Student: The target is a DUF4440 domain-containing protein from Sorangium cellulosum: MAPRTSMTDEHPAFGQAIRDVMERRARALVTRDLAELALLLADDFSYVNSQGTLWGKAEYLTAVDGGALRWSAQTAEEVGVRGYGDLAVVTCVVRDEGTWHGEPFSARFRSTQVYARREGVWRYIAGQSTGLDQG

The starting binder is a nanobody: QVQLVETGGGLVQAGGSLRLSCATSGFTVSKYVSGWYRQAPGKERELVASITPSGKIKYADSVKGRFTISRDNAKNTISLEMNSLKPDDTAVYYCNIEGPPLLGFNNWGQGTQVTVSS

This is the structural model for those sequences.
Amino acid sequence: MAPRTSMTDEHPAFGQAIRDVMERRARALVTRDLAELALLLADDFSYVNSQGTLWGKAEYLTAVDGGALRWSAQTAEEVGVRGYGDLAVVTCVVRDEGTWHGEPFSARFRSTQVYARREGVWRYIAGQSTGLDQG
Amino acid sequence: QVQLVETGGGLVQAGGSLRLSCATSGFTVSKYVSGWYRQAPGKERELVASITPSGKIKYADSVKGRFTISRDNAKNTISLEMNSLKPDDTAVYYCNIEGPPLLGFNNWGQGTQVTVSS
Repeated sequence: MAPRTSMTDEHPAFGQAIRDVMERRARALVTRDLAELALLLADDFSYVNSQGTLWGKAEYLTAVDGGALRWSAQTAEEVGVRGYGDLAVVTCVVRDEGTWHGEPFSARFRSTQVYARREGVWRYIAGQSTGLDQG
Repeated sequence: QVQLVETGGGLVQAGGSLRLSCATSGFTVSKYVSGWYRQAPGKERELVASITPSGKIKYADSVKGRFTISRDNAKNTISLEMNSLKPDDTAVYYCNIEGPPLLGFNNWGQGTQVTVSS
């Protein structure tokens, strides 16, 4: 009787790889490490903010570089990761803390994030956030 | 749910005064840059006055010395006292709460009409 190929498990190590990317991205925002942030974002990265405005990679990086928004922390809670081969979908609650033009700022968002593995490397390719009750 | 509601608009003669109020709910107004904008027919919406969490205030040049912005943290409101009104002040006035554009935390009220007659 010939050997049978086993079914591929849907829970590979990508979950930890995705969480690692998320943690590196949060740290890069806090330290303003633009080179690291640029490596973690795909070249075709897009982000839709809580008002529906679409940001490309270059605009996103320029906004971070500009320094008007400074993160002291970005944390993720309620993190769920679902894998689909070379794609992963993350749902979470993101808390951003820091300053906006030197004034304290804090906000929470419901976020969906998509990650893609290309040439063995996971990168953030698309995200969208909806504002949560701030009060 | 975030809400901003403007009141206090109306018709007033040149030289008169009005006080606009913006009731806010769903957030703590003192944590954000907040302010008043206006839009006259055929013109772009323009900043009138803003106040930061630390209390730093800015005014458009056209209203300096005549308009006063204030914030009441206990009532979660922002106000605009308008004195020495001119026909050129005629516009719809909007309350606005602004955070970082990258994050998209930017909310507007419905507007209140101010009409200044000669």

Tutor: Every structure and binding outcome here is a computational prediction, not an experimental measurement.

Student: Numbering each chain sequentially, the first step changes the binder's glycine 26 to threonine and phenylalanine 105 to serine. Gly26 grazes the target's C-terminus, and binder Phe105 rests on target Gln134. Does the binder stick better?

Tutor: No, predicted binding stays roughly where it was, so neither mutation is kept. The binder shifts: its Ser105 meets target Phe109, and its Tyr32 gains hydrogen bonds to target Trp100 and Glu103, while its Thr52 and Pro53 leave that glutamate. Gains and losses may cancel.

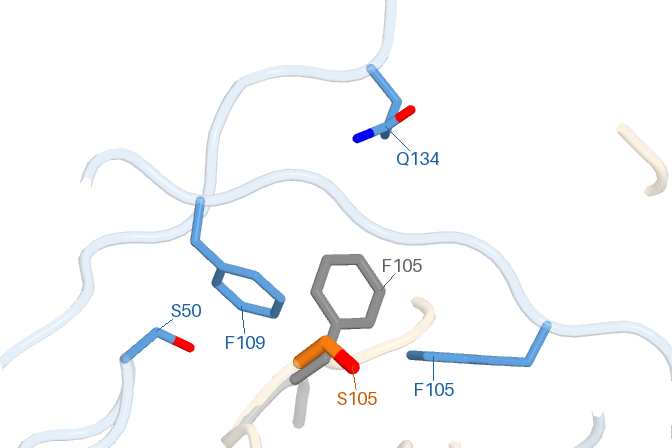
Binder phenylalanine 105 to serine, with the old side chain gray, the new one orange, and target Phe105, Phe109 and Gln134 blue. Each close-up shows one of several predicted models, with close polar atoms joined by dashes; the text counts only contacts that most of the models share.

Student: What's the effect of proline 53 to arginine with leucine 102 to phenylalanine? The proline touches target Glu103, and the leucine, in the CDR3 loop, lies against target Trp55, Tyr60 and Ala63.

Tutor: Neutral in the prediction, so the starting design stands. Binder Arg53 hydrogen-bonds to the backbone of target Glu103 and Pro104, and Phe102 additionally reaches target Tyr47, Val64 and Trp71. However, binder Pro101 and Leu103 lose contacts, so the ring may fit at its neighbours' expense.

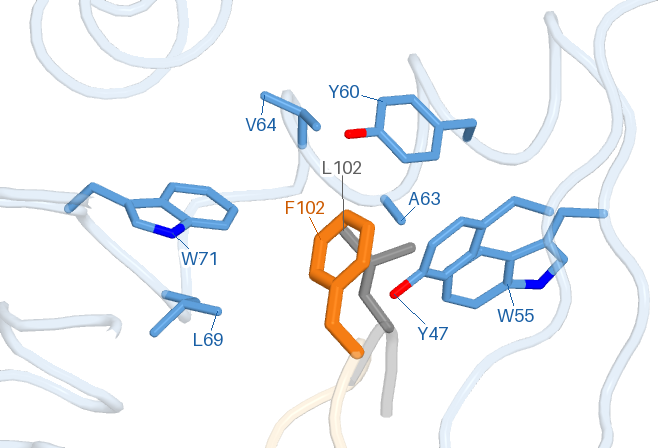
Binder leucine 102 to phenylalanine, among target Tyr47, Trp55, Tyr60 and Trp71.

Student: The binder's Pro100, in CDR3, sits against target Leu69, Trp100 and Phe105. With proline 100 to serine, is binding up, down or flat?

Tutor: Far down, as predicted, and the binder can no longer be placed reliably. Proline probably supplies both a nonpolar surface and a stiff backbone, and serine offers neither.

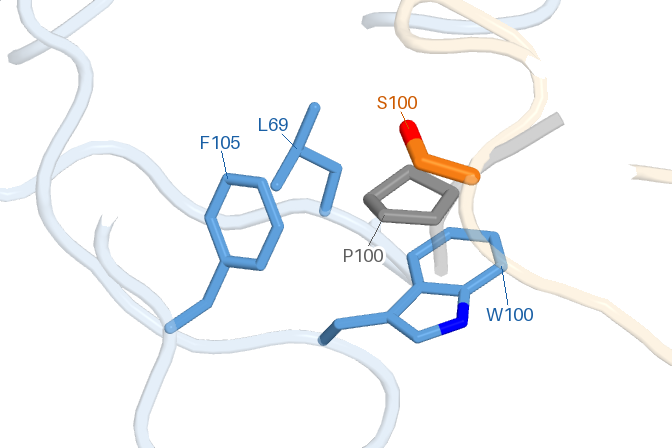
Binder proline 100 to serine, beside target Leu69, Trp100 and Phe105.

Student: Which direction does binding move with leucine 103 to lysine? This CDR3 leucine contacts target Leu69, Asp96, Phe105 and Phe109, and its backbone hydrogen-bonds to target Ser50.

Tutor: Nowhere; computed binding stays flat, and leucine remains. Lysine keeps the backbone bonds and forms a salt bridge with target Asp96, but loses target Phe105. The charge pairing may only just repay the cost of taking lysine out of water.

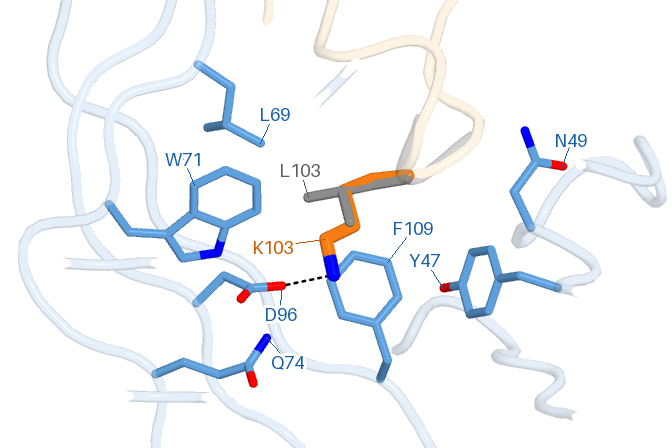
Binder leucine 103 to lysine, near target Leu69, Asp96 and Phe109.

Student: If leucine 102 to glutamine goes in, where the leucine meets target Trp55, Tyr60 and Ala63, is the complex more or less stable?

Tutor: Less stable, by prediction, with no dependable arrangement to inspect. Glutamine is similar in size, so the likely trouble is a polar amide facing a hydrophobic patch.

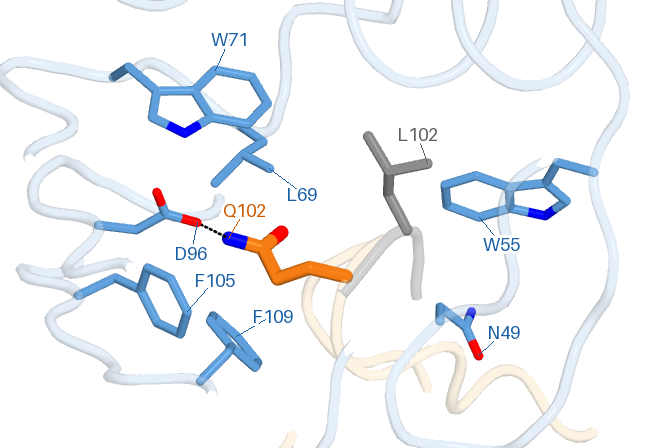
Binder leucine 102 to glutamine, with target Trp55, Leu69 and Trp71.

Student: What does tyrosine 32 to leucine with leucine 103 to threonine do to binding? The tyrosine, in CDR1, leans on target Phe105, which the leucine also touches, along with target Leu69, Asp96 and Phe109.

Tutor: It weakens predicted binding and leaves the binder's position uncertain. Both replacements are smaller and may cover the target's nonpolar surface less well, though their effects can't be separated.

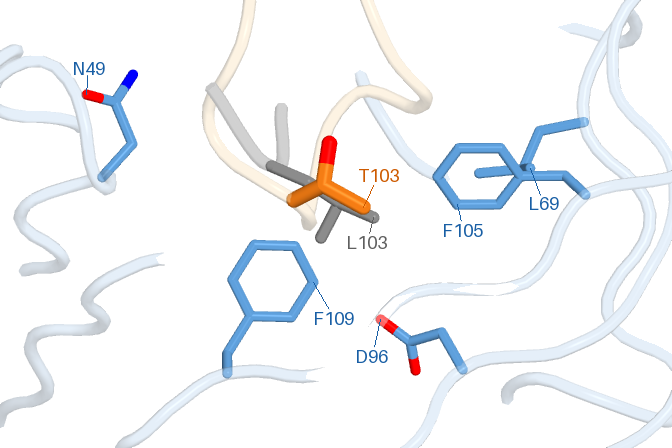
Binder leucine 103 to threonine, near target Leu69, Asp96, Phe105 and Phe109.

Student: The next step pairs leucine 102 to arginine with glycine 104 to alanine. The leucine faces the patch around target Trp55, and the glycine's backbone hydrogen-bonds to target Gln51. Does the binder hold on better?

Tutor: No, modelled binding gets worse, and no trustworthy complex emerges. A charge may suit that patch poorly, or alanine may strain the loop, or both.

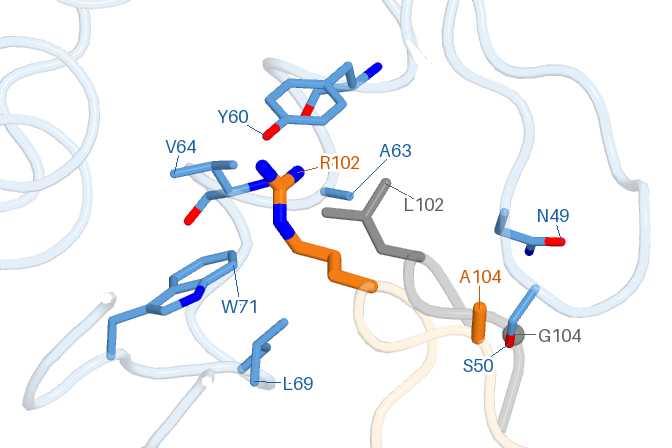
Binder leucine 102 to arginine and glycine 104 to alanine, overlaid on the earlier design's pose, with target Asn49, Ser50, Tyr60 and Trp71.

Student: What's the effect of leucine 102 to isoleucine, at that same contact with target Trp55, Tyr60 and Ala63?

Tutor: Positive in the prediction, making this the best design so far. Isoleucine touches the same three residues. Elsewhere, the backbone of binder Glu98 gains a hydrogen bond to target Trp100, while binder Thr52 loses its bond to target Glu103 and binder Leu103 leaves target Asp96. These contacts don't clearly explain the gain; perhaps branching nearer the backbone steadies the loop while keeping it hydrophobic.

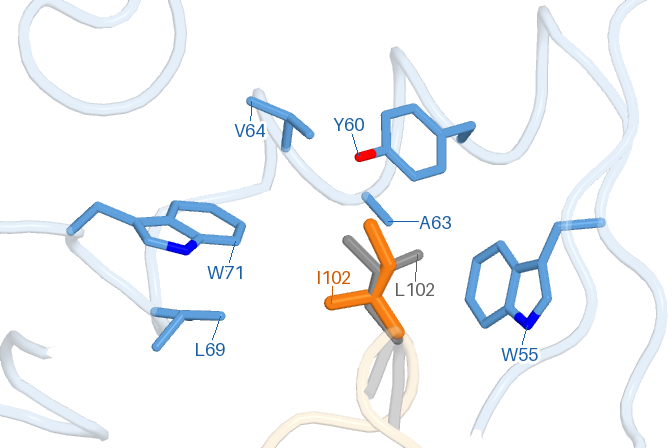
Binder leucine 102 to isoleucine, against target Trp55, Tyr60 and Ala63.

Student: With Ile102 carried forward, take serine 54 to tryptophan and glycine 99 to lysine. The serine, in CDR2, only brushes target His101 and Glu103, and the glycine skims target Trp100. Up, down or flat?

Tutor: Sharply down, as computed, without a reliable placement. Light contact need not mean spare room, and either large side chain might crowd this target loop.

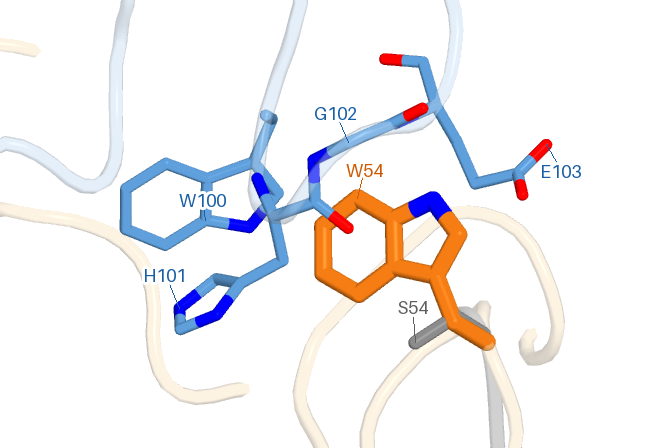
Binder serine 54 to tryptophan, overlaid on the earlier design's pose, beside target Trp100, His101 and Glu103.

Student: Which way does binding move with proline 100 to alanine and proline 101 to aspartate? The first touches target Leu69, Trp100 and Phe105. The second touches target Trp55 and Trp100, with a backbone hydrogen bond to target Asn49.

Tutor: Steeply downward in the prediction, and the new contacts are uncertain. Removing both prolines probably loosens the loop, and aspartate would bring a charge up against aromatic rings.

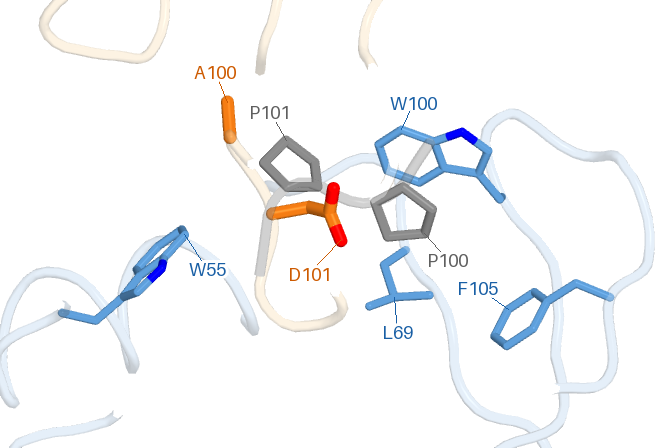
Binder proline 100 to alanine and proline 101 to aspartate, with target Trp55, Leu69, Trp100 and Phe105.

Student: Suppose proline 100 to asparagine goes in with phenylalanine 105 to arginine. The proline has those same partners, and the binder's phenylalanine now lies on target Phe105, Ala107 and Phe109. Is the complex more or less stable?

Tutor: It is expected to be much less stable, with no convincing bound arrangement. Two nonpolar contact residues become polar at once. Given the earlier serine result, losing the proline could be enough.

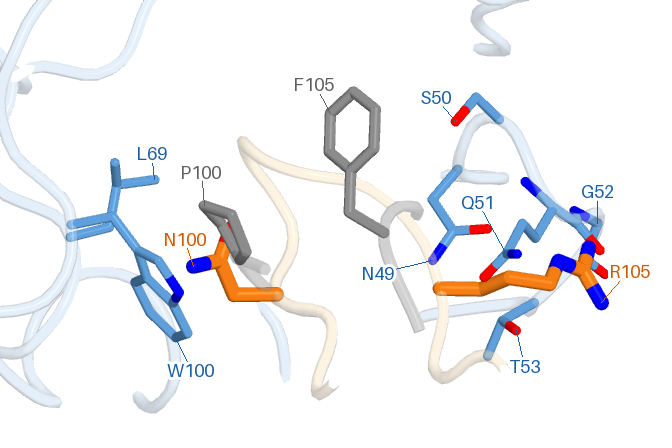
Binder proline 100 to asparagine and phenylalanine 105 to arginine, overlaid on the earlier design's pose, near target Ser50, Gln51, Leu69 and Trp100.

Student: What does glycine 104 to valine do on its own? The glycine's backbone hydrogen-bonds to target Gln51.

Tutor: It greatly weakens predicted binding. Valine's backbone bonds to target Asn49 instead, and it settles on target Phe109, while binder Phe105 loses target Phe105 and Phe109. Contacts gained elsewhere, including hydrogen bonds to target Glu103, don't compensate. A side chain here probably displaces its neighbour or disfavors a backbone shape that glycine allows.

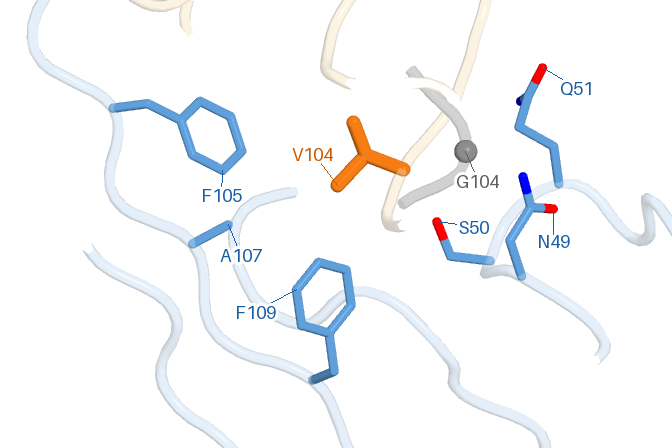
Binder glycine 104 to valine, among target Asn49, Gln51, Phe105 and Phe109.

Student: Binder Glu98, in CDR3, rests against target Trp100 and hydrogen-bonds to it through its own backbone. Is glutamate 98 to arginine up, down or flat?

Tutor: Flat, as modelled, so the best design so far is unchanged. Arginine keeps the hydrogen bond but loses the packing, and binder Ile102 picks up target Trp71. A bond made by the backbone plausibly tolerates the reversed charge.

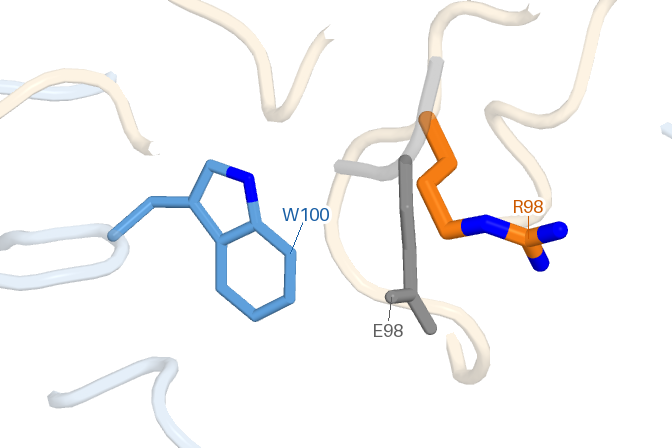
Binder glutamate 98 to arginine, beside target Trp100.

Student: Where does binding go when serine 54 to tryptophan joins phenylalanine 105 to arginine? The serine lightly meets target His101 and Glu103, and the phenylalanine covers target Phe105, Ala107 and Phe109.

Tutor: Far downward, by prediction, with the binder's placement unresolved. Added bulk in CDR2 or a lost aromatic contact could be responsible. Each mutation also appears in an earlier large loss, but never alone, so neither can take the blame.

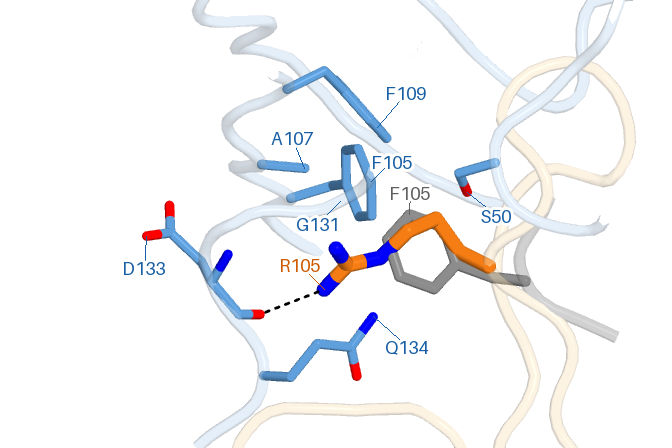
Binder phenylalanine 105 to arginine, near target Phe105, Ala107 and Phe109.

Student: With glutamate 98 to lysine and isoleucine 102 to leucine, is the complex more or less stable? The glutamate contacts target Trp100, and the isoleucine target Trp55, Tyr60 and Ala63.

Tutor: Less stable, as computed. Lysine loses the backbone bond and hardly reaches target Trp100, leucine keeps its patch and adds target Trp71, and binder Phe105 leaves target Phe109. This fits the earlier preference for isoleucine, although lysine may contribute.

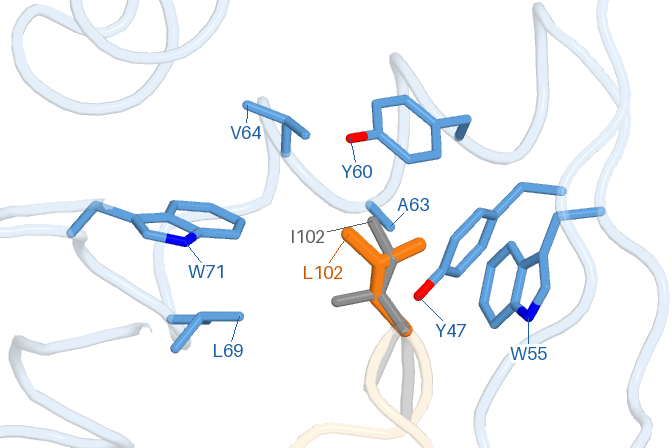
Binder isoleucine 102 to leucine, among target Trp55, Tyr60, Ala63 and Trp71.

Student: What does serine 54 to glycine with glutamate 98 to arginine do? The serine sits at the edge of target His101 and Glu103, and the glutamate against target Trp100.

Tutor: It strengthens predicted binding, and both mutations join Ile102 in the best design so far. Glycine just grazes target Glu103, and arginine keeps the backbone bond to target Trp100. Binder Tyr32 gains a hydrogen bond to the backbone of target Gln134, and binder Ile102 reaches target Trp71. Since arginine alone is neutral, glycine seems to make the difference, by itself or in combination, perhaps by letting CDR2 relax.

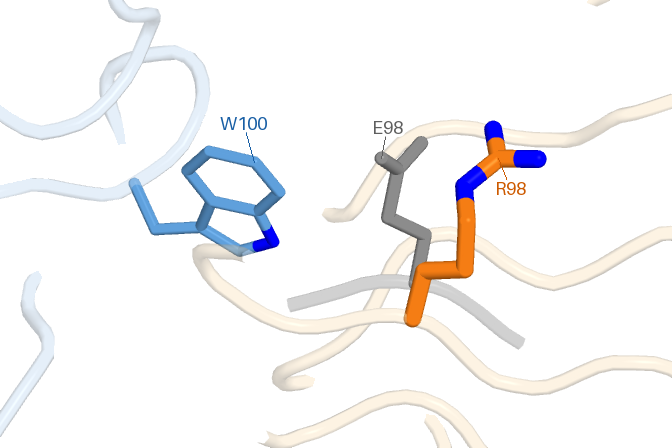
Binder glutamate 98 to arginine, shown with target Trp100.

Student: On that design, do tyrosine 32 to phenylalanine and leucine 103 to phenylalanine make the binder stick better? Besides its new bond, the tyrosine touches target Phe105. The leucine touches target Leu69, Phe105 and Phe109, and its backbone bonds to target Ser50.

Tutor: Yes, predicted binding improves, and both are kept. Binder Phe32 gives up the hydrogen bond but lies against target Phe105, Gln134 and Gly135. Binder Phe103 retains leucine's packing and adds target Trp71, Asp96 and Ala107, though its bond to the backbone of target Ser50 goes, as does binder Gly104's bond to target Gln51. Fuller packing probably outweighs those losses, but neither mutation can be credited alone.

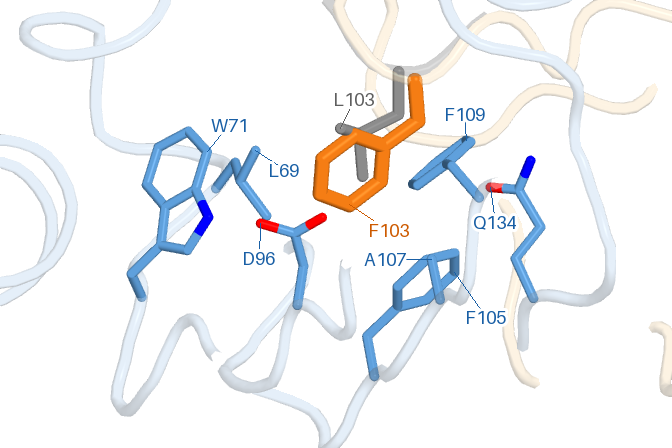
Binder leucine 103 to phenylalanine, among target Leu69, Trp71, Asp96, Phe105, Ala107 and Phe109.

Student: Which design is best overall?

Tutor: That one, which is predicted to bind far better than the start: QVQLVETGGGLVQAGGSLRLSCATSGFTVSKFVSGWYRQAPGKERELVASITPGGKIKYADSVKGRFTISRDNAKNTISLEMNSLKPDDTAVYYCNIRGPPIFGFNNWGQGTQVTVSS

It carries tyrosine 32 to phenylalanine, serine 54 to glycine, glutamate 98 to arginine, leucine 102 to isoleucine and leucine 103 to phenylalanine.

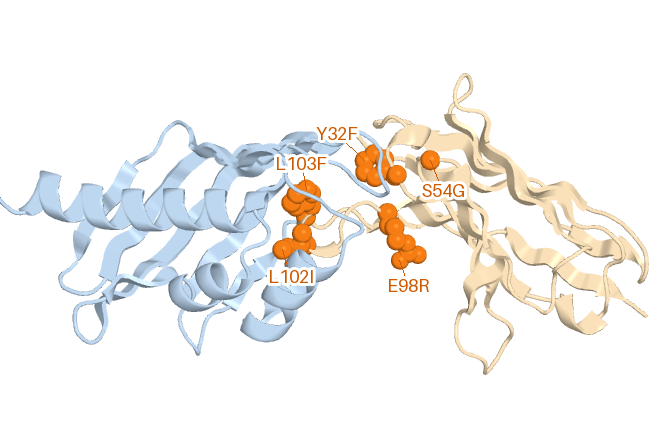
The whole final complex, with the target pale blue, the binder pale orange, and side chains that differ from the start as orange spheres.

Student: So what does this target want from a binder?

Tutor: The predictions favor a hydrophobic CDR3 whose backbone hydrogen-bonds to target Asn49, Ser50, Gln51 and Trp100. Binder Pro100 and Pro101 lie against target Trp100, and every variant lacking the first proline fares far worse. At binder position 102, isoleucine is preferred for target Trp55, Tyr60 and Ala63. Position 103 tolerates lysine, which pairs with target Asp96, but the best result has phenylalanine both there and at binder position 32, each touching target Phe105.

Around that core, the predictions favor glycine at binder position 104, and glycine at 54 alongside arginine at 98. They argue against polar or charged residues at 102 and added bulk at 104. With less certainty, because these mutations come in pairs, they also disfavor large side chains at 54 and 99, smaller ones at 32 and 103, aspartate at 101 and arginine at 105. Extra contacts alone don't ensure better predicted binding; they seem to help when the neighbouring residues can still fit.